# Designing a minibinder against the regulatory protein ArsR

The target, ArsR: MDAITLLKCLGDSTRLRILLLTLEESELCVCELVEALELSQPKISRHLALMKTANLLNDRRQGQWIHYRINDALPKWALNIIDNAAEGYQEELAFDKARLAKMGDRPERVIKCCNND

The starting binder, 93 residues long: SLLTRNNQVILYYWFKYQVARFVRQVEKGGESPELLKEKKKVLRNGVTAIAMAEGKEDKLAKKLREEVKKAKTAEELLKVAEKILKKLKELAQ

This is the structural model for those sequences.
């Protein structure tokens, strides 16, 4: 991970919203992102693929669902940039967070979304 | 239990991440009343995850909820967080 790669990825509003929601929620599935962002699943999936290629997100398969989370191996300087971006983007992110909250908070939300026995 | 095995795995990784983030935030800027308030909410939600798995009258969940309420420092909260994390890991296995 280098700074140009990180900043290029963060320079898109959709990817920034995905990253900051995932930072706050630790792990999100596509259905949570569709609800929060009000964007199509194919559009969100394209952005997720770019973020995986950039090593910002890892995916994890659990049952039929793919869950995306912040890459734990990111260096501290990268995590600090992301944390600071979150501080500077709270008002813009508030609408996304409000829509996600309609699904419930964790832990209750896991029953409604990504619950696949 | 209200939770599937998949739900319990998700909640374990969610809480593990939240504990790691709390540690990083303390290392970066130290603790503040605002940070402690935020992290108390996170820990209460972690305890609720235990109660959803074990039952709302679970003795461990009740004890941990009180420990979260009484904690006054980041060190104290992190000790409680480790107990919550240990139980969530057990439930996810």
């Amino acid at each position: 991970m280098d700074a140009i790669t990180l900043l290029k990825c963060l320079g898109d509003s959709t990817r920034l919203r995905i990253l900051l929601l995932t930072l706050e929620e630790s792990e999100l599935c596509v259905c949570e992102l569709v609800e929060a962002l009000e964007l199509s699943q194919p559009k969100i999936s394209r952005h997720l693929a770019l973020m995986k290629t950039a090593n910002l997100l890892n995916d994890r398969r659990q049952g039929q669902w793919i869950h995306y989370r912040i890459n734990d191996a990111l260096p501290k300087w990268a995590l600090n940039i992301i944390d600071n971006a979150a501080e500077g983007y709270q008002e813009e992110l508030a609408f996304d967070k409000a829509r996600l909250a309609k699904m419930g908070d964790r832990p209750e939300r896991v029953i409604k979304c990504c619950n696949n026995d | 239990s209200l939770l599937t095995r998949n739900n319990q795995v998700i909640l374990y990784y969610w809480f593990k991440y939240q504990v790691a983030r709390f540690v990083r935030q303390v290392e970066k800027g130290g603790e503040s009343p605002e940070l402690l308030k935020e992290k108390k909410k996170v820990l209460r939600n972690g305890v609720t995850a235990i109660a959803m798995a074990e039952g709302k009258e679970d003795k461990l969940a009740k004890k941990l909820r009180e420990e979260v309420k009484k904690a006054k420092t980041a060190e104290e909260l992190l000790k409680v967080a480790e107990k919550i994390l240990k139980k969530l890991k057990e439930l996810a296995q």

The binder's first helix runs past target Arg60 and Gln62 on a strand, across Leu23 to Ser26, and on to a helix bearing Lys76 and Asp83. Both its first and second helices meet a largely nonpolar patch formed by target Pro107, Val110 and Ile111.

Every structure and binding effect described here is computed rather than measured. Each round makes one or more replacements in the incumbent, the best design so far.

## The first helix and its neighbours

Problem 1. Binder Asn6 rests against target Gln62 and hydrogen-bonds to the backbone of target Cys114. What does Asn6→Trp do?

Solution. Predicted affinity falls, and the starting design stays. The variant cannot be placed reliably, but a bulky indole probably cannot reproduce the small amide's hydrogen bond.

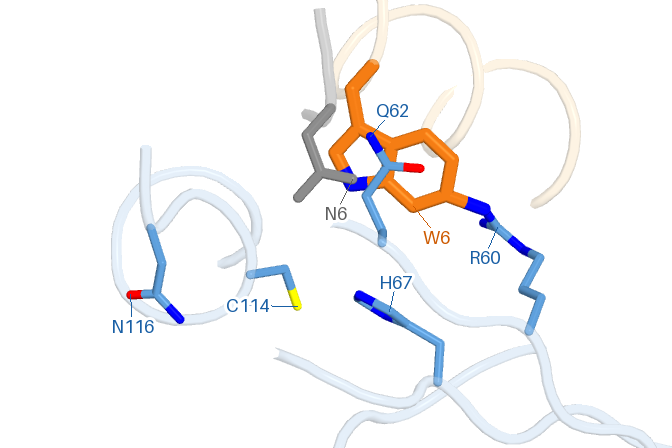
Asn6→Trp near target Arg60, Gln62, His67 and Cys114, with the old side chain gray, the new one orange and target residues blue. Only one of the repeated predictions is pictured each time, with dashes for its possible hydrogen bonds; the text goes by what most predictions agree on, which may be fewer bonds.

Problem 2. One turn along, binder Val9 also leans on target Gln62. How does Val9→Ile fare?

Solution. Predicted affinity is about unchanged, so the incumbent stands. Ile9 makes no lasting contact with the target, which suggests that the valine's contact is worth little.

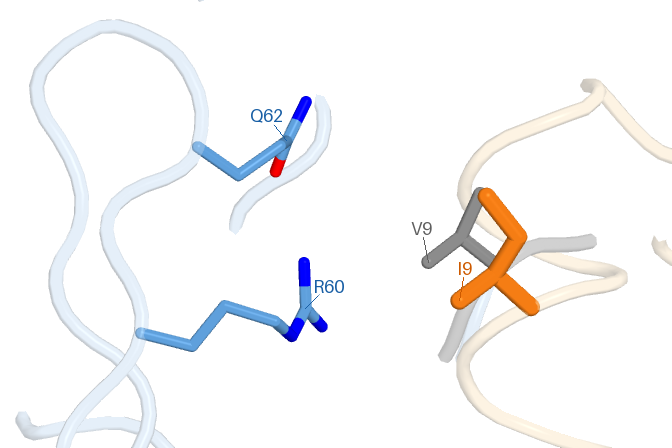
Val9→Ile beside target Arg60 and Gln62.

Problem 3. Thr4, in the binder's opening loop, only grazes target Asn115 and Asp117. What follows from Thr4→Ile?

Solution. The variant is a poorer predicted binder and is dropped. Its placement is uncertain. A hydroxyl may suit these polar neighbours better than a hydrocarbon, but such faint contacts hardly explain the loss.

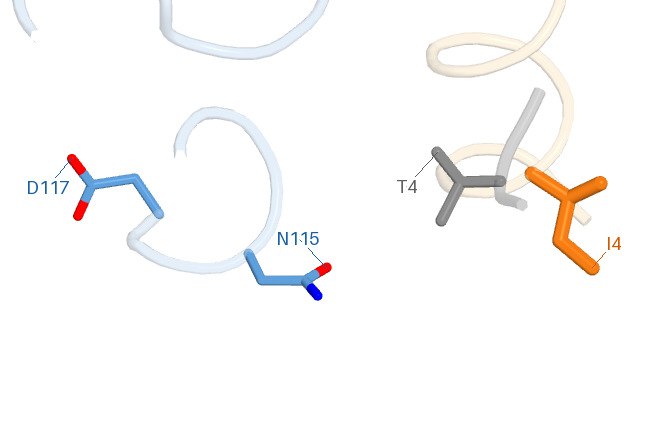
Thr4→Ile beside target Asn115 and Asp117.

Problem 4. Binder Tyr17 lies against target Leu23, Ser26 and Ile70, while Thr48, on the binder's second helix, meets target Pro107. With the loop threonine changed too, what does Thr4→Asn/Tyr17→Trp/Thr48→Phe do?

Solution. Predicted affinity holds roughly level, and nothing is kept. Asn4 has no steady partner, Trp17 retains the tyrosine's contacts and bonds to the target Leu23 backbone, and Phe48 reaches target Glu108 as binder Met52 loses it. New salt bridges form elsewhere, but binder Glu38 nears the like charge of target Glu24. Gains and costs may cancel.

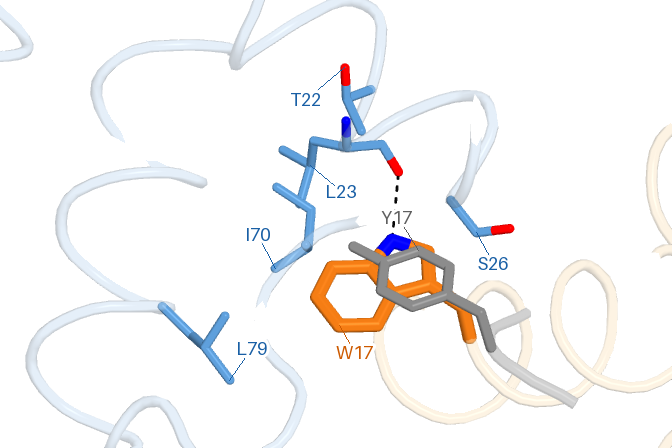
Tyr17→Trp among target Leu23, Ser26 and Ile70.

Problem 5. Binder Asn6 still contacts target Gln62 and the Cys114 backbone. What happens with the flexible side chain of Asn6→Met?

Solution. This is a poorer predicted binder, with no dependable pose, so Asn6 stays. Both tryptophan and methionine lose here, suggesting a need for a compact, hydrogen-bonding side chain.

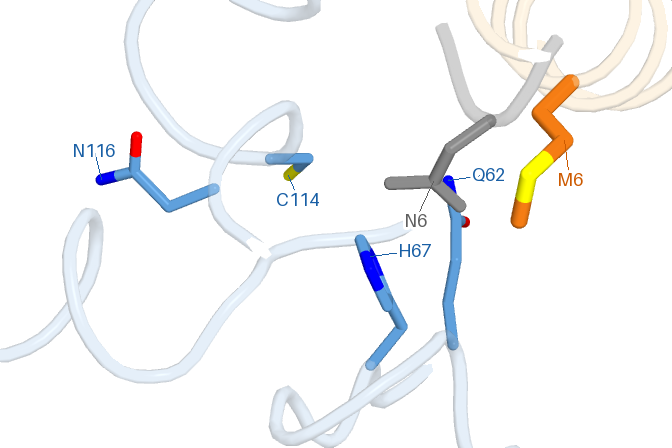
Asn6→Met near target Gln62, His67 and Cys114.

## The central face of the binder

Problem 6. Arg21, on the binder's first helix, lies against target Leu23 and forms a salt bridge with target Asp83. What is the effect of Arg21→Glu?

Solution. Predicted affinity falls sharply, and Arg21 is retained. No trustworthy pose emerges. The likely cause is charge reversal, which removes the bridge and puts a carboxylate near target Asp83 and Glu24.

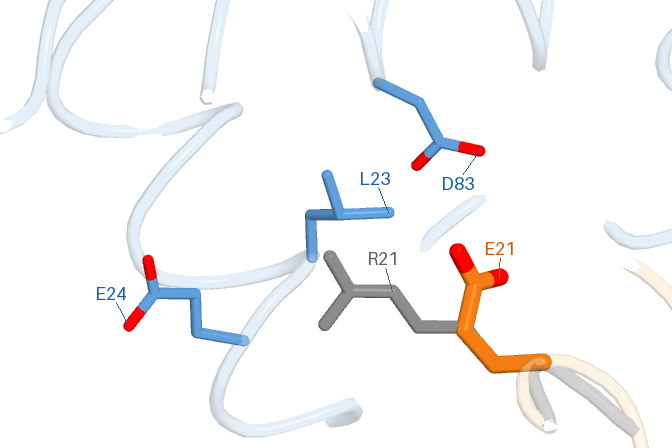
Arg21→Glu, with the variant laid onto the earlier design's pose, near target Leu23, Glu24 and Asp83.

Problem 7. Ile10, on the same binder helix, nestles against target His67 and Val110. How does Ile10→Ala compare?

Solution. It is a far better predicted binder and becomes the incumbent. Ala10 only brushes target Glu27, Arg60, Val110 and Asn115, and binder Met52 loses touch with target Ile111. The contacts do not explain the gain, though isoleucine may crowd this rather polar spot.

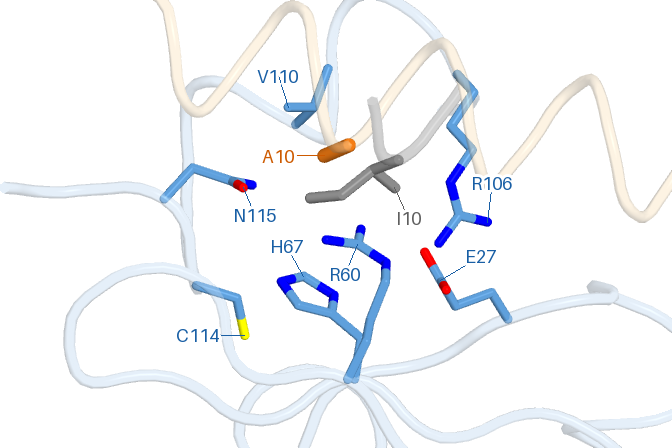
Ile10→Ala among target Glu27, Arg60, His67, Val110 and Asn115.

Problem 8. In this incumbent's model, binder Arg21 rests on target Leu23. What does the uncharged replacement Arg21→Asn bring?

Solution. Predicted affinity falls, so arginine stays. Asn21 hydrogen-bonds to target Ser26 but leaves Leu23, and binder Asn7 loses its bond to the target Val110 backbone. Taken with round 6, this suggests that arginine's reach and charge suit the acidic surroundings.

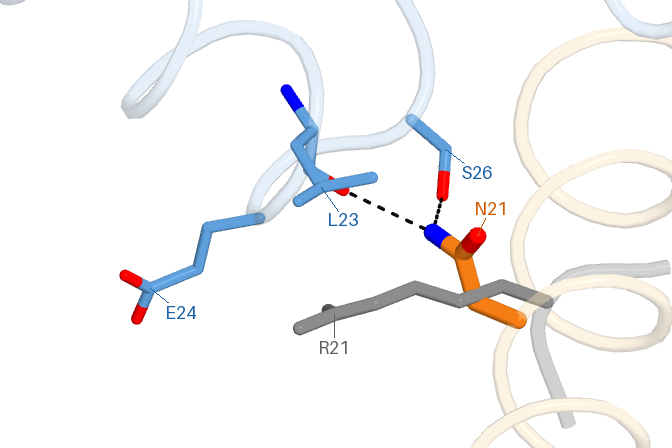
Arg21→Asn near target Leu23, Glu24 and Ser26.

Problem 9. On the binder's second helix, Asn45 hydrogen-bonds to target Asp105 and the Arg106 backbone, and Ala49 sits on target Pro107. Binder Val9 still touches target Gln62. What comes of Val9→Ile/Asn45→Tyr/Ala49→Leu?

Solution. The result is a far poorer predicted binder that cannot be placed with confidence, and it is discarded. Val9→Ile alone is neutral in round 2, so added bulk near target Pro107 is the likelier cause, although neither second-helix replacement is isolated.

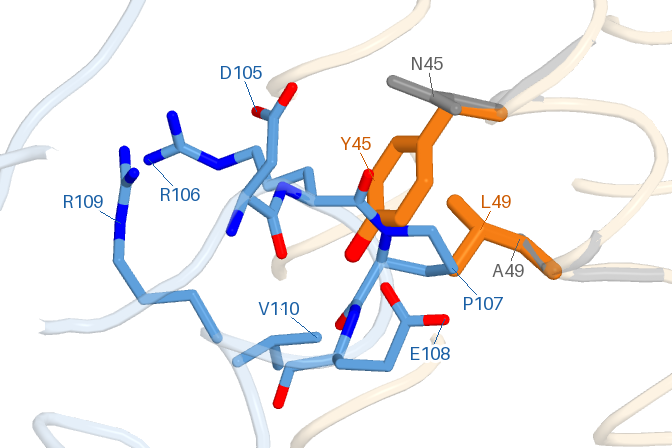
Asn45→Tyr/Ala49→Leu, with the variant laid onto the earlier design's pose, beside target Asp105 through Val110.

Problem 10. What if binder Val9, against target Gln62, becomes small and polar through Val9→Ser?

Solution. Predicted affinity rises, and Ser9 joins Ala10 in the incumbent. The serine has no persistent target contact. Binder Tyr13 shifts from target Arg60 to Ser26 and Glu27, while binder Asn7 trades its backbone bond with target Val110 for contact with Ile111. The benefit may come indirectly, from a resettling of the helix.

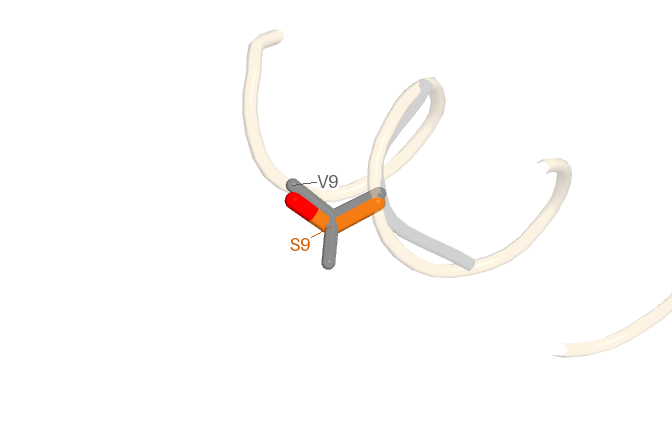
Val9→Ser, with the old binder laid onto the new pose and no target residue close enough to be drawn.

Problem 11. Binder Tyr17 now covers target Leu23 and Ser26 and hydrogen-bonds to the Leu23 backbone. What does Tyr17→Gly do?

Solution. It gives a better predicted binder and is carried forward. Gly17 scarcely reaches target Ser26, but the backbone of binder Trp14 gains a hydrogen bond to that serine. Binder Asn7 regains its bond to target Val110, and binder Tyr13 returns to target Arg60. Removing the ring probably lets the helix approach more closely, outweighing glycine's usual cost to helix stability.

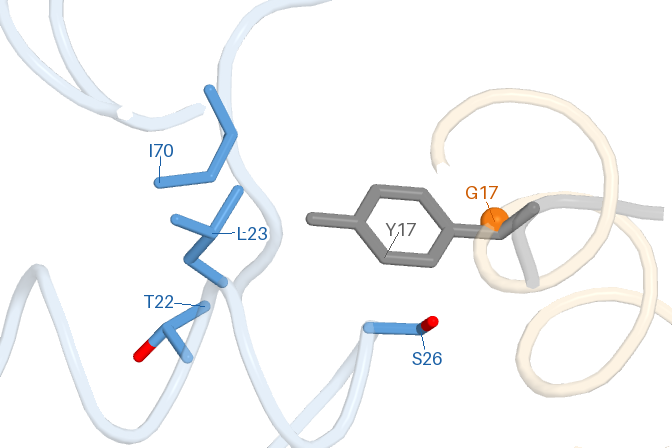
Tyr17→Gly beside target Thr22, Leu23, Ser26 and Ile70.

## Around target Pro107 and Val110

Problem 12. Leu11, on the binder's first helix, touches both target Pro107 and Val110. How does Leu11→Phe fare?

Solution. Predicted affinity falls steeply, and Leu11 stays. With no reliable pose, the reason is an inference: a rigid ring may not fit where the branched leucine does, although both are hydrophobic.

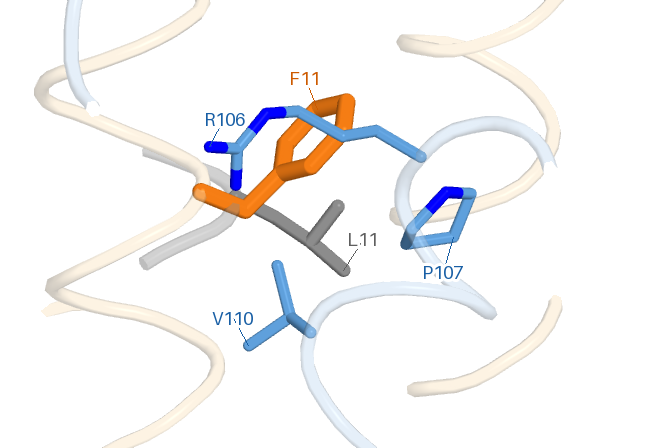
Leu11→Phe near target Arg106, Pro107 and Val110.

Problem 13. Binder Asn7 touches target Val110 and bonds to its backbone and that of Asn115. Binder Ser9 skims target Arg60 and Gln62, while binder Asn45 bonds to the target Arg106 backbone and meets Pro107. What follows from Asn7→Gln/Ser9→Ile/Asn45→Lys?

Solution. Predicted affinity rises, and all three enter the incumbent. Gln7 stays on target Val110 without the hydrogen bonds, and Ile9 remains peripheral. Lys45 forms a salt bridge with target Asp105 while still touching Pro107, and binder Met52 picks up target Glu108. The bridge is a plausible contributor, but no single replacement can take the credit.

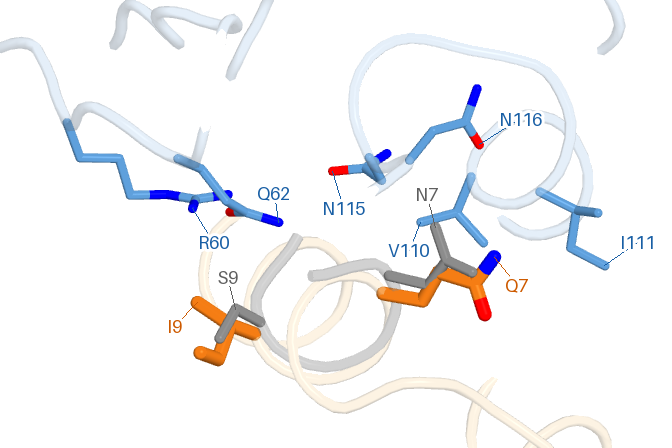
Asn7→Gln/Ser9→Ile near target Arg60, Gln62, Val110 and Asn115.

Problem 14. Binder Gln7 rests on target Val110, binder Ile9 grazes target Arg60 and Gln62, and binder Glu27, late in the first helix, pairs with target Lys76. What is the effect of Gln7→Phe/Ile9→Glu/Glu27→Pro?

Solution. This far poorer predicted binder is set aside. Phe7 spreads over target Val110, Ile111, Cys114 and Asn115, Glu9 hardly reaches target Arg60, and Pro27 gives up the salt bridge. Binder Asn6 loses target Asp117, and binder Arg21 loses target Leu23 and Glu24. Proline may distort the helix, but the three effects cannot be separated.

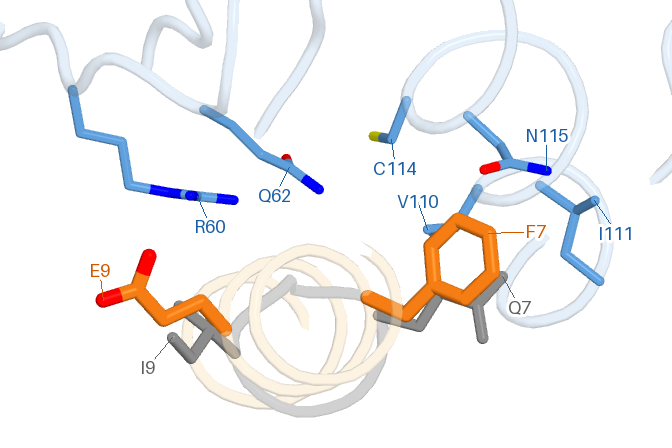
Gln7→Phe/Ile9→Glu near target Arg60, Gln62, Val110, Ile111, Cys114 and Asn115.

Problem 15. Binder Ala49 sets its methyl group against target Pro107. What happens with Ala49→Glu?

Solution. Predicted affinity falls a long way, so Ala49 remains. Glu49 lies close to target Glu108, binder Gln7 and Leu11 lose target Val110, and binder Trp14 loses target Arg106. Repulsion and extra bulk probably shift the binder on this patch.

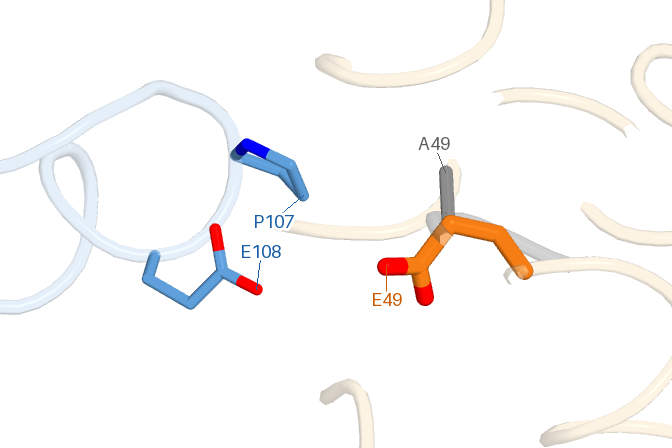
Ala49→Glu beside target Pro107 and Glu108.

Problem 16. Binder Lys45 pairs with target Asp105 and lies along Pro107. How does Lys45→Trp compare?

Solution. It is a poorer predicted binder, and lysine is kept. Trp45 preserves the proline contact but cannot form the salt bridge, which supports a role for positive charge here.

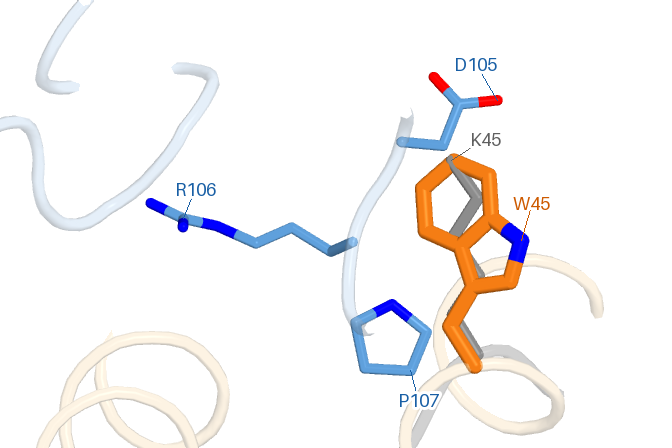
Lys45→Trp near target Asp105, Arg106 and Pro107.

Problem 17. Binder Gln7 leans on target Val110. What does the shorter, branched side chain of Gln7→Val do?

Solution. Predicted affinity falls, and the incumbent stands. Val7 touches target Asn115 instead of Val110. Binder Thr4 gains a hydrogen bond to that asparagine, while binder Asn6 loses its bond to target Asp117. Valine may have the wrong shape to hold this end of the helix in place.

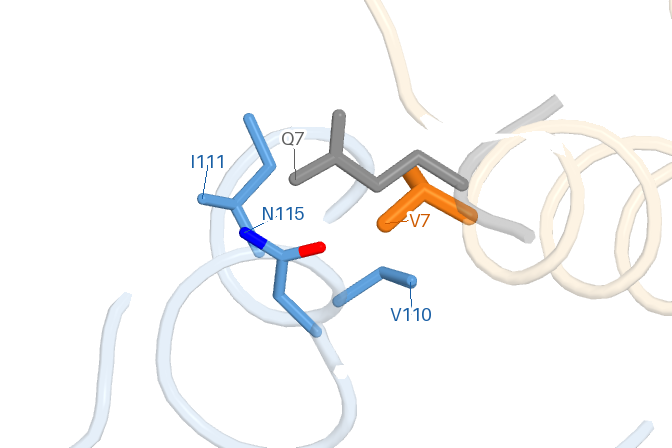
Gln7→Val near target Val110, Ile111 and Asn115.

## The whole interface

The best design overall comes from round 13: SLLTRNQQIALYYWFKGQVARFVRQVEKGGESPELLKEKKKVLRKGVTAIAMAEGKEDKLAKKLREEVKKAKTAEELLKVAEKILKKLKELAQ

It carries Asn7→Gln/Val9→Ile/Ile10→Ala/Tyr17→Gly/Asn45→Lys and is a far better predicted binder than the start, with a confidently modelled interface.

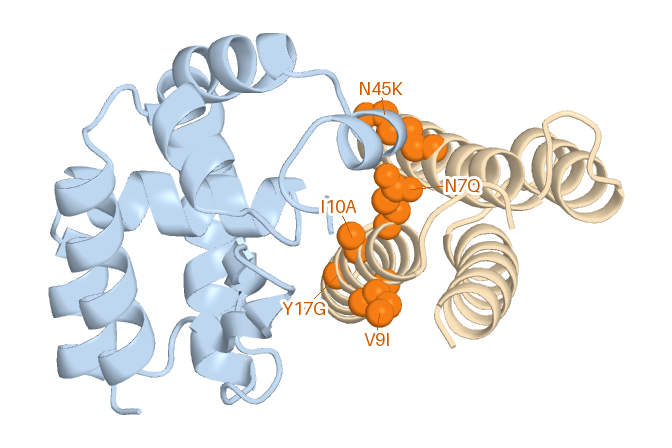
The final complex, with the target pale blue, the binder pale orange and side chains that differ from the start as orange spheres.

Along the binder's first helix, the predictions favor small residues at positions 10 and 17, even though larger ones touch more of the target. They also favor a compact amide at 6 for target Gln62 and Asp117, glutamine over valine at 7, and arginine at 21 for target Leu23, Glu24 and Asp83. Position 9 is peripheral and accepts serine or isoleucine. Binder Tyr13, Trp14, Gln18, Arg24, Glu27, Lys28, Thr48 and Met52 complete the modelled interface, though none is tested alone.

Around target Pro107 and Val110, the predictions favor modest nonpolar side chains, binder Leu11 and Ala49, with Lys45 supplying a positive charge for target Asp105. They argue against aromatic rings at binder positions 11 and 45, larger hydrophobic residues at 4 and 6, and especially acids at 21 and 49, where the target presents negative charges of its own.